Client: The target is a DinB-like domain-containing protein from Paenibacillus: MNYSHFAKQLDITRGNLYKVLESVSETSADKQPVGFSNTIRWNVGHILTVAEMFIFNNLQTSGLPKEYTSLFAPGTKPSDWTGELIPLSTLLAQLQDQVVRIKQHVEIYSDETLPEPLKLGPVLQLNSMGEVCNLALYHEAMHTGFIHALKRIV

The starting design is an antibody Fv: VH: QVQLVQSGAEVKKPGSSVKVSCKASGGDTKKYLDSWVRQAPGQGLEYLGLIIIHSGYTKYNEKFKGRVTITADKSTSTAYMELSSLRSEDTAVYYCARARRYMLDLDGLKYWGQGTMVTVSS VL: DVVMTQSPLSLPVTLGQPASISCRSSQSVVNWLGTTYLYWFQQRPGQSPRRLIYKVSNRDSGVPDRFSGSGSGTDFTLKISRVEAEDVGVYYCMQYFDNPTTFGQGTKLEIK

Backbone model:
Amino acid sequence: MNYSHFAKQLDITRGNLYKVLESVSETSADKQPVGFSNTIRWNVGHILTVAEMFIFNNLQTSGLPKEYTSLFAPGTKPSDWTGELIPLSTLLAQLQDQVVRIKQHVEIYSDETLPEPLKLGPVLQLNSMGEVCNLALYHEAMHTGFIHALKRIV
Amino acid sequence: QVQLVQSGAEVKKPGSSVKVSCKASGGDTKKYLDSWVRQAPGQGLEYLGLIIIHSGYTKYNEKFKGRVTITADKSTSTAYMELSSLRSEDTAVYYCARARRYMLDLDGLKYWGQGTMVTVSS
Amino acid sequence: DVVMTQSPLSLPVTLGQPASISCRSSQSVVNWLGTTYLYWFQQRPGQSPRRLIYKVSNRDSGVPDRFSGSGSGTDFTLKISRVEAEDVGVYYCMQYFDNPTTFGQGTKLEIK
Repeated sequence: MNYSHFAKQLDITRGNLYKVLESVSETSADKQPVGFSNTIRWNVGHILTVAEMFIFNNLQTSGLPKEYTSLFAPGTKPSDWTGELIPLSTLLAQLQDQVVRIKQHVEIYSDETLPEPLKLGPVLQLNSMGEVCNLALYHEAMHTGFIHALKRIV
Repeated sequence: QVQLVQSGAEVKKPGSSVKVSCKASGGDTKKYLDSWVRQAPGQGLEYLGLIIIHSGYTKYNEKFKGRVTITADKSTSTAYMELSSLRSEDTAVYYCARARRYMLDLDGLKYWGQGTMVTVSS
Repeated sequence: DVVMTQSPLSLPVTLGQPASISCRSSQSVVNWLGTTYLYWFQQRPGQSPRRLIYKVSNRDSGVPDRFSGSGSGTDFTLKISRVEAEDVGVYYCMQYFDNPTTFGQGTKLEIK
């Protein structure tokens, strides 16, 4: 893959996310409009957690709290949350730190193939770090767009 | 092949600190993770923490937070473990162990150093 | 912390007979891709630990084929099909999924 292109695109995508969140309060982050199954806070945590899962895979070297998987991974929802909420300011700091960690990791492995394909459901199969990175960027951009929509109606 | 050579045995007084070195030969430091594990006499294995020498990234066993510091010298491929405020119960053999990092995987603790005996006595 | 519980803790075995060591984890050690981070180590008297089995059932290079690992979920087993004198030592299971890395208590194998 082209590492420099990925690094630029990651900066753009994260920059857009930070910009969207500038005007989001802790209160509005938890508003769940009728017909929606999640919130801005969930989507921010989901971007952070899924990028960590795709890029780092192993909790031993993960830079995120272990409990984020039960809060934000695919299949979770904010209506199931118990206890204190993760502050939006904490998630933003973790997103910024994660960019640094992702760039360092991806640079090392940017040209490697996976020993076995990563299968995501019945259709999608990934064979390289480049394909994993492309999917991670796609996923993050999609959820950033969803946050944009939520922001307009909360 | 990867070889891990540790510094020699140490005798320390309670309240002092010890710094054990682990020099790796062979292998690219970018793709390895180095861990510290100790074994008190007649006891099991206890994990202290890890470092990625290339980046300086560390992660610790919370049990030792505040007393253990793991560092590295990338130019010499050497990891260091420093344990402070020593107590008699810290008497143990201290091992370094190395795991290969893959793109989406880790290959747990395949290579082990010879161990360093640290004795804490008055 | 993930607690790794081994059984038995002491294992006297007649030379040439099979041996079996169980290990149970207090929680899942499987990542989101289905990989199980369960490992077995041998420590001969006076030596550093030696990895025998990685990821449940894979023997390391140079490990005799009389050693085998199996298991799923939270229950795992190391088997030695025919114990030899050189197999004397302490055997540890380890999970390498969650921080901190944790080991079982050890199983001391002796020839009776």

How does it sit?

Consultant: All structures and binding outcomes here are computed predictions, not measurements. With each chain numbered sequentially, light-chain CDR3 lies along the target's Asn57–Ser62 loop, and light-chain Trp32 rests against target Met53, Phe54, Leu118 and Leu120. Heavy-chain CDR3 reaches target Tyr109, Leu114 and Met129.

Client: Light-chain Phe97, in CDR3, touches target Leu59 and pairs backbones with Gln60. Would Phe97→Tyr make a stronger or weaker candidate?

Consultant: Stronger, by prediction, and it becomes the current lead. Tyrosine adds contact with target Asn58 and a backbone hydrogen bond to Leu59, probably seating that loop better.

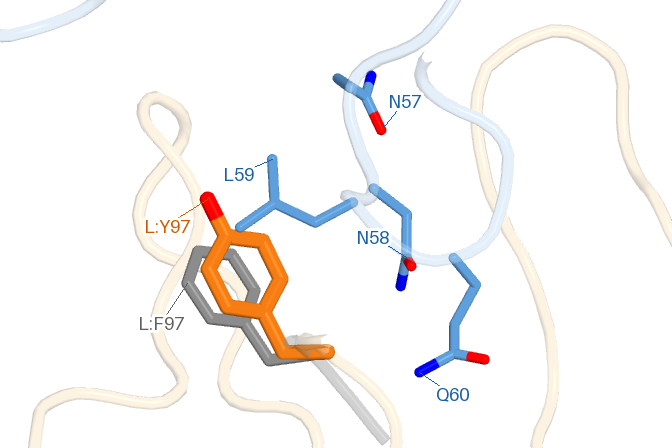
Light-chain Phe97→Tyr, with the old side chain gray, the new one orange, and target Asn57 through Gln60 blue. The close-ups each come from a single predicted structure, whose polar contacts are dashed; the text counts only contacts that most of the models share.

Client: Neighbouring light-chain Asp98 touches target Leu59 and forms a salt bridge with Lys66. How does Asp98→Thr look?

Consultant: Unremarkable, with predicted binding about unchanged, so aspartate stays. The bridge disappears while a backbone bond to target Gln60 persists, suggesting the charge is dispensable.

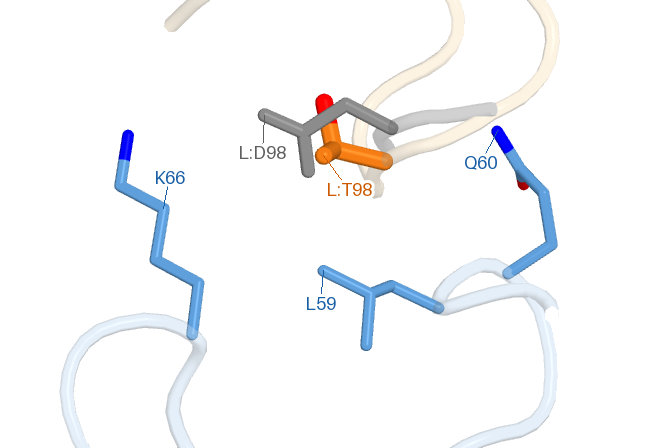
Light-chain Asp98→Thr beside target Leu59, Gln60 and Lys66.

Client: Heavy-chain Asp105, in CDR3, only grazes target Asn57. After Asp105→Ala, does the antibody bind more or less avidly?

Consultant: Far less avidly, as modelled. No reliable pose emerges, so contacts cannot explain it. Aspartate may help shape its own loop.

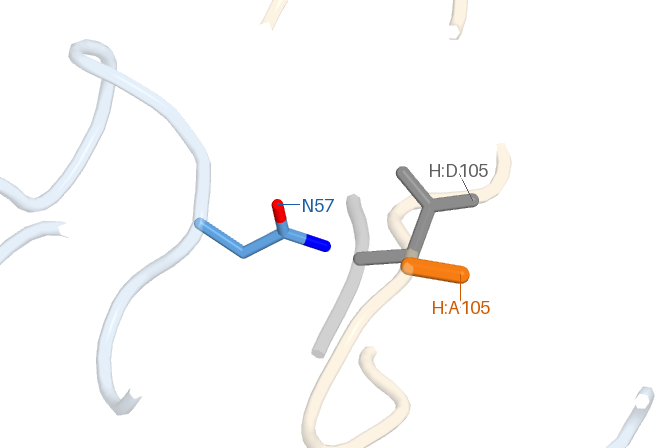
Heavy-chain Asp105→Ala with target Asn57.

Client: Light-chain Tyr37, in CDR1, leans on target Asn58. Is Tyr37→Phe tolerated without loss of affinity?

Consultant: No, predicted affinity falls. The ring still meets target Asn58, so the hydroxyl seems to matter, though the contacts don't show why.

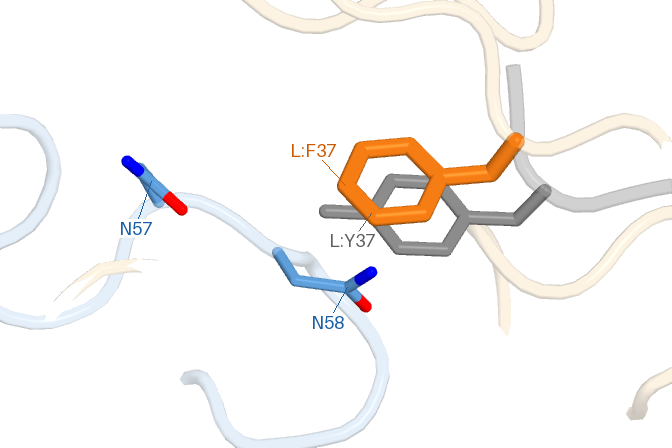
Light-chain Tyr37→Phe beside target Asn57 and Asn58.

Client: Light-chain Tyr97 lies along target Asn58 through Gln60. How would you describe the impact of Tyr97→Asp?

Consultant: Strongly negative, the prediction says. Aspartate merely brushes target Gln60; a short, charged group probably suits the greasy target Leu59 poorly.

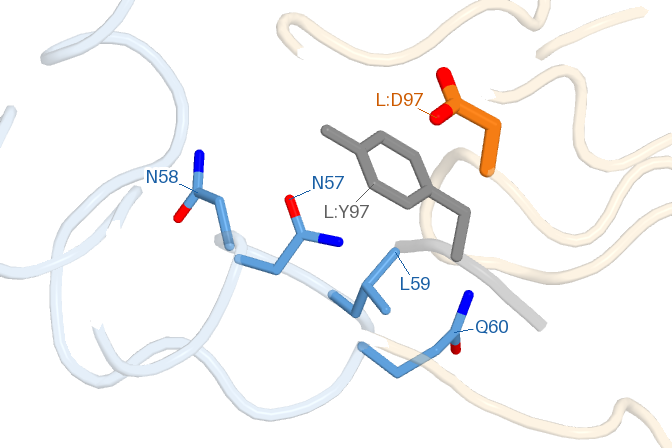
Light-chain Tyr97→Asp beside target Asn57 through Gln60.

Client: Heavy-chain Tyr57, in CDR2, skims target Gln60, Thr61 and Ser62. Would Tyr57→Arg be a stronger or weaker candidate?

Consultant: Stronger, as computed, and this substitution joins the current lead. Arginine forms a salt bridge with Asp97 on a target helix and lies against target Arg101. The bridge apparently outweighs that nearby like charge.

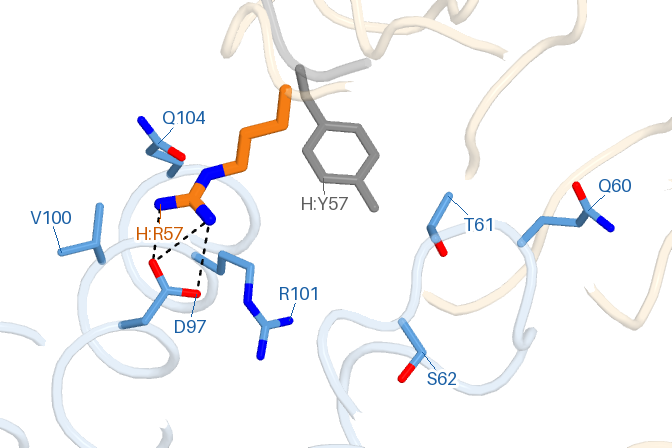
Heavy-chain Tyr57→Arg with target Thr61, Asp97 and Arg101.

Client: Light-chain Asp98 still pairs with target Lys66. How does Asp98→Met look?

Consultant: Unremarkable; expected binding is similar, and the current lead stands. Like threonine, methionine loses the bridge but keeps contact with target Leu59 and Gln60. Extra hydrophobic bulk seems to add nothing.

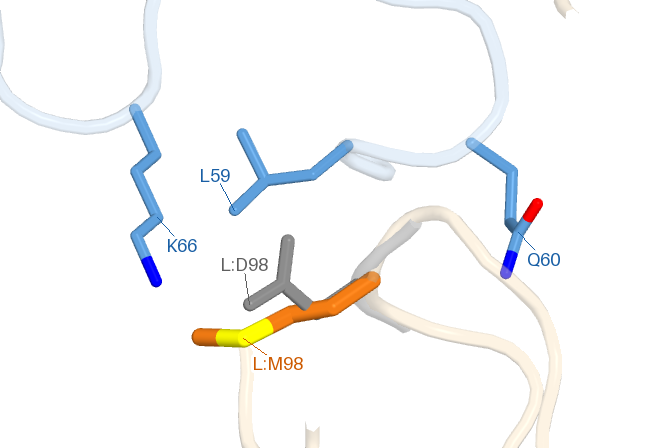
Light-chain Asp98→Met beside target Leu59, Gln60 and Lys66.

Client: Heavy-chain Leu106, in CDR3, rests on target Asn58 and Gln60. After Leu106→Thr, is binding more or less avid?

Consultant: Less avid, by prediction. Threonine makes no lasting target contact, probably because it lacks leucine's reach.

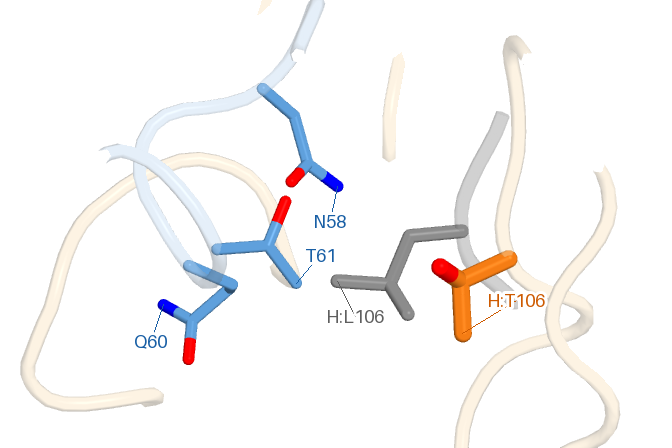
Heavy-chain Leu106→Thr with target Asn58, Gln60 and Thr61.

Client: Nearby, heavy-chain Leu104 contacts target Leu114 and Val132. Is Leu104→Val tolerated?

Consultant: No, computed affinity drops. Its backbone bond to target Asn57 survives, but both hydrophobic contacts vanish. Valine is presumably too short for this patch.

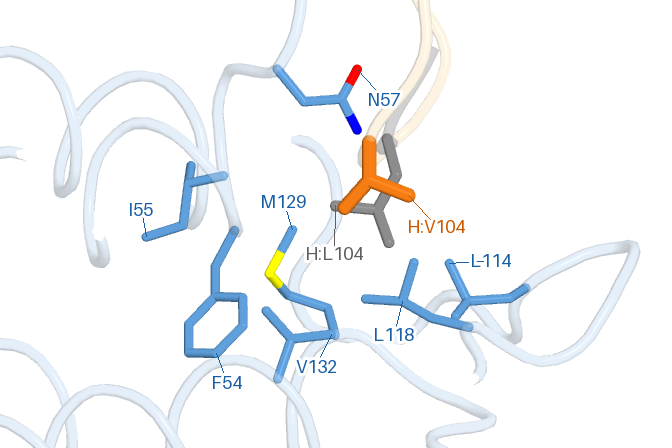
Heavy-chain Leu104→Val with target Asn57, Leu114, Met129 and Val132.

Client: The next step revisits light-chain Tyr97, which covers target Asn58 and Leu59. How would you describe the impact of Tyr97→Leu?

Consultant: Negligible, by prediction, so tyrosine stays. Leucine keeps only the backbone pairing with target Gln60, while heavy-chain Leu106 and light-chain Tyr37 now meet target Leu59, perhaps compensating.

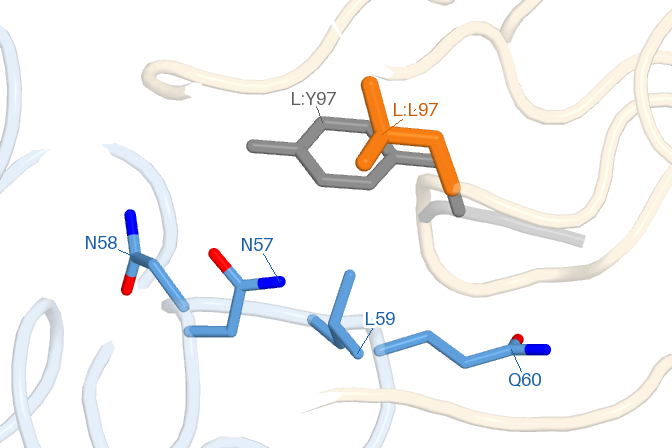
Light-chain Tyr97→Leu beside target Asn57 through Gln60.

Client: Heavy-chain Met103, in CDR3, nestles among target Tyr109, Glu112, Thr113, Leu114 and Met129. Would Met103→His be a stronger or weaker candidate?

Consultant: Far weaker, as modelled, so methionine stays. Histidine keeps most of those neighbours and even hydrogen-bonds to target Glu112, so the contacts hardly explain it. A rigid, polar ring may fit this largely hydrophobic site worse than flexible methionine.

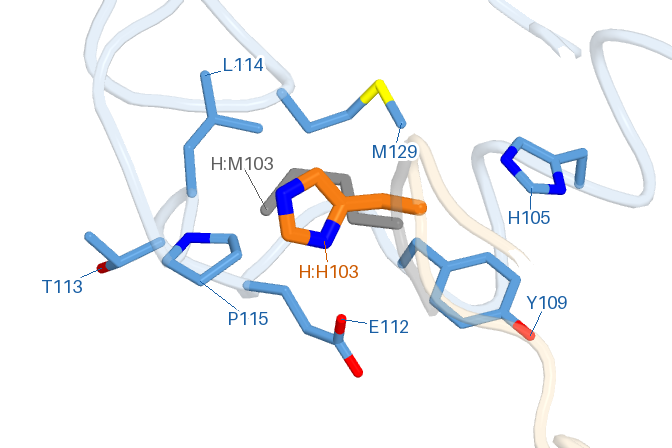
Heavy-chain Met103→His among target Tyr109, Glu112, Leu114 and Met129.

Client: Light-chain Tyr96, in CDR3, lies against target Gln60, and its backbone bonds to Asn58. How does Tyr96→Ser look?

Consultant: Poor; modelled binding deteriorates. Serine scarcely reaches target Gln60, and heavy-chain Met103 loses some packing, so the ring may brace the wider interface.

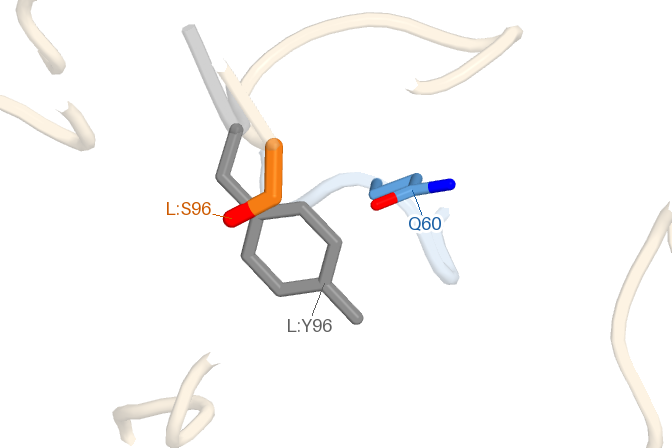
Light-chain Tyr96→Ser with target Gln60.

Client: Light-chain Tyr37 touches target Asn58. After Tyr37→Leu, is binding more or less avid?

Consultant: Less avid, as computed. Leucine loses steady contact, and light-chain Asn31 loses its bond to the backbone of target Asn57. With phenylalanine also falling short, the whole tyrosine seems useful.

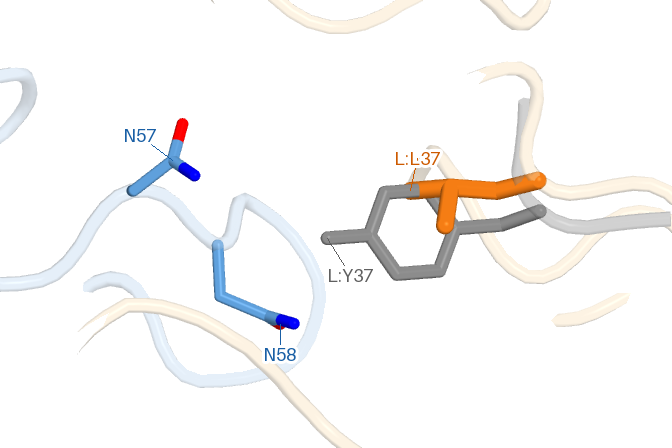
Light-chain Tyr37→Leu with target Asn57 and Asn58.

Client: Returning to light-chain Tyr96, against target Gln60, is Tyr96→Asp tolerated?

Consultant: No, predicted affinity falls steeply. Aspartate hydrogen-bonds to target Gln60, but heavy-chain Leu106 comes away from target Asn58 and Gln60. A polar bond apparently cannot replace the packing, and the charge may add a penalty.

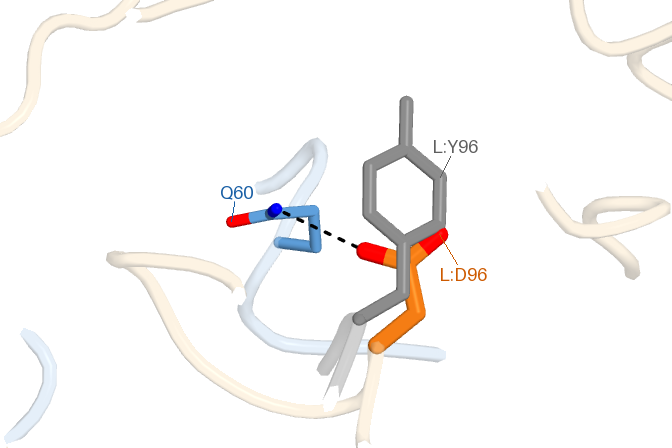
Light-chain Tyr96→Asp with target Gln60.

Client: Light-chain Asp98 contacts target Leu59, Gln60 and Lys66. What is the impact of Asp98→Gly?

Consultant: Positive, the prediction suggests, and it enters the current lead. Glycine keeps only the backbone bond to target Gln60. Elsewhere, heavy-chain Lys31 switches its salt bridge from target Glu112 to Asp111, and heavy-chain Arg100 pairs with Glu112. Since threonine and methionine remove the charge without benefit, backbone freedom is the likelier reason.

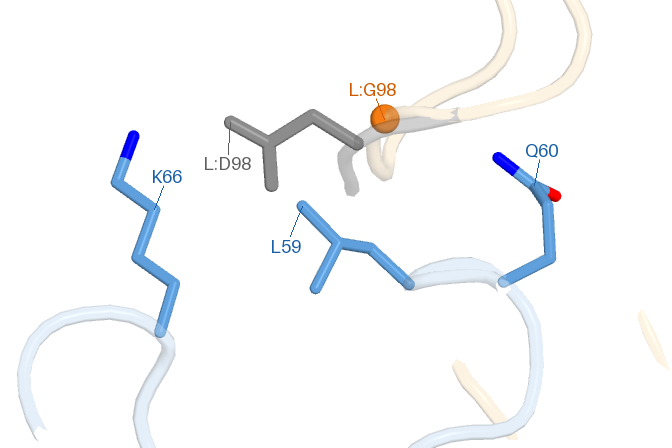
Light-chain Asp98→Gly beside target Leu59, Gln60 and Lys66.

Client: Heavy-chain Arg57 engages target Asp97 and Arg101. Would Arg57→Met be a stronger or weaker candidate?

Consultant: Much weaker, as modelled. Methionine settles on target Thr61 instead, suggesting that a long side chain needs the positive charge to engage the helix.

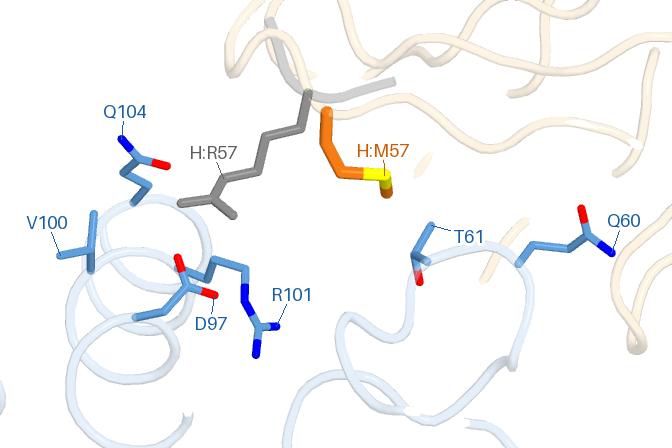
Heavy-chain Arg57→Met with target Thr61, Asp97 and Arg101.

Client: Which design ranks highest overall?

Consultant: The one with heavy-chain Tyr57→Arg and light-chain Phe97→Tyr/Asp98→Gly. Its predicted binding is far better than the start's, with a confidently modelled interface: VH: QVQLVQSGAEVKKPGSSVKVSCKASGGDTKKYLDSWVRQAPGQGLEYLGLIIIHSGRTKYNEKFKGRVTITADKSTSTAYMELSSLRSEDTAVYYCARARRYMLDLDGLKYWGQGTMVTVSS VL: DVVMTQSPLSLPVTLGQPASISCRSSQSVVNWLGTTYLYWFQQRPGQSPRRLIYKVSNRDSGVPDRFSGSGSGTDFTLKISRVEAEDVGVYYCMQYYGNPTTFGQGTKLEIK

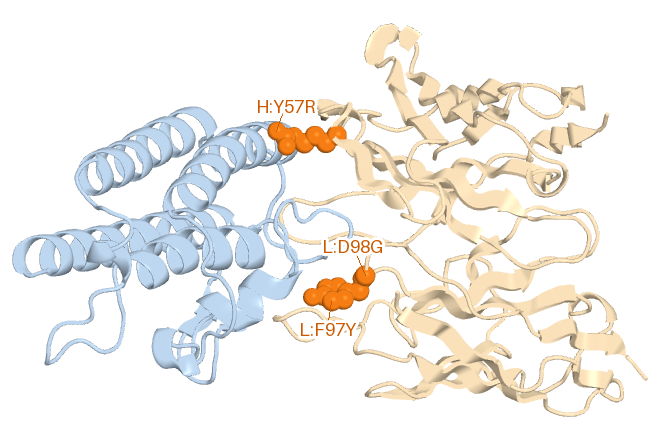
The whole final complex, target pale blue and binder pale orange, with side chains that differ from the start as orange spheres.

Client: What does this target want from a binder?

Consultant: Along the target's Asn57–Ser62 loop, the predictions favor backbone hydrogen bonds supported by sizeable side chains: light-chain Tyr37 and Tyr96, tyrosine or leucine at light-chain 97, and heavy-chain Leu106. Glycine does best at light-chain 98, where the bridge to target Lys66 appears unnecessary.

They also favor heavy-chain Met103 and Leu104 against the hydrophobic patch around target Met129, heavy-chain Arg57 opposite target Asp97, and keeping heavy-chain Asp105 despite its slight contact. They argue against aspartate at light-chain 96 or 97, histidine at heavy-chain 103, and shortening the heavy-chain CDR3 leucines at 104 and 106.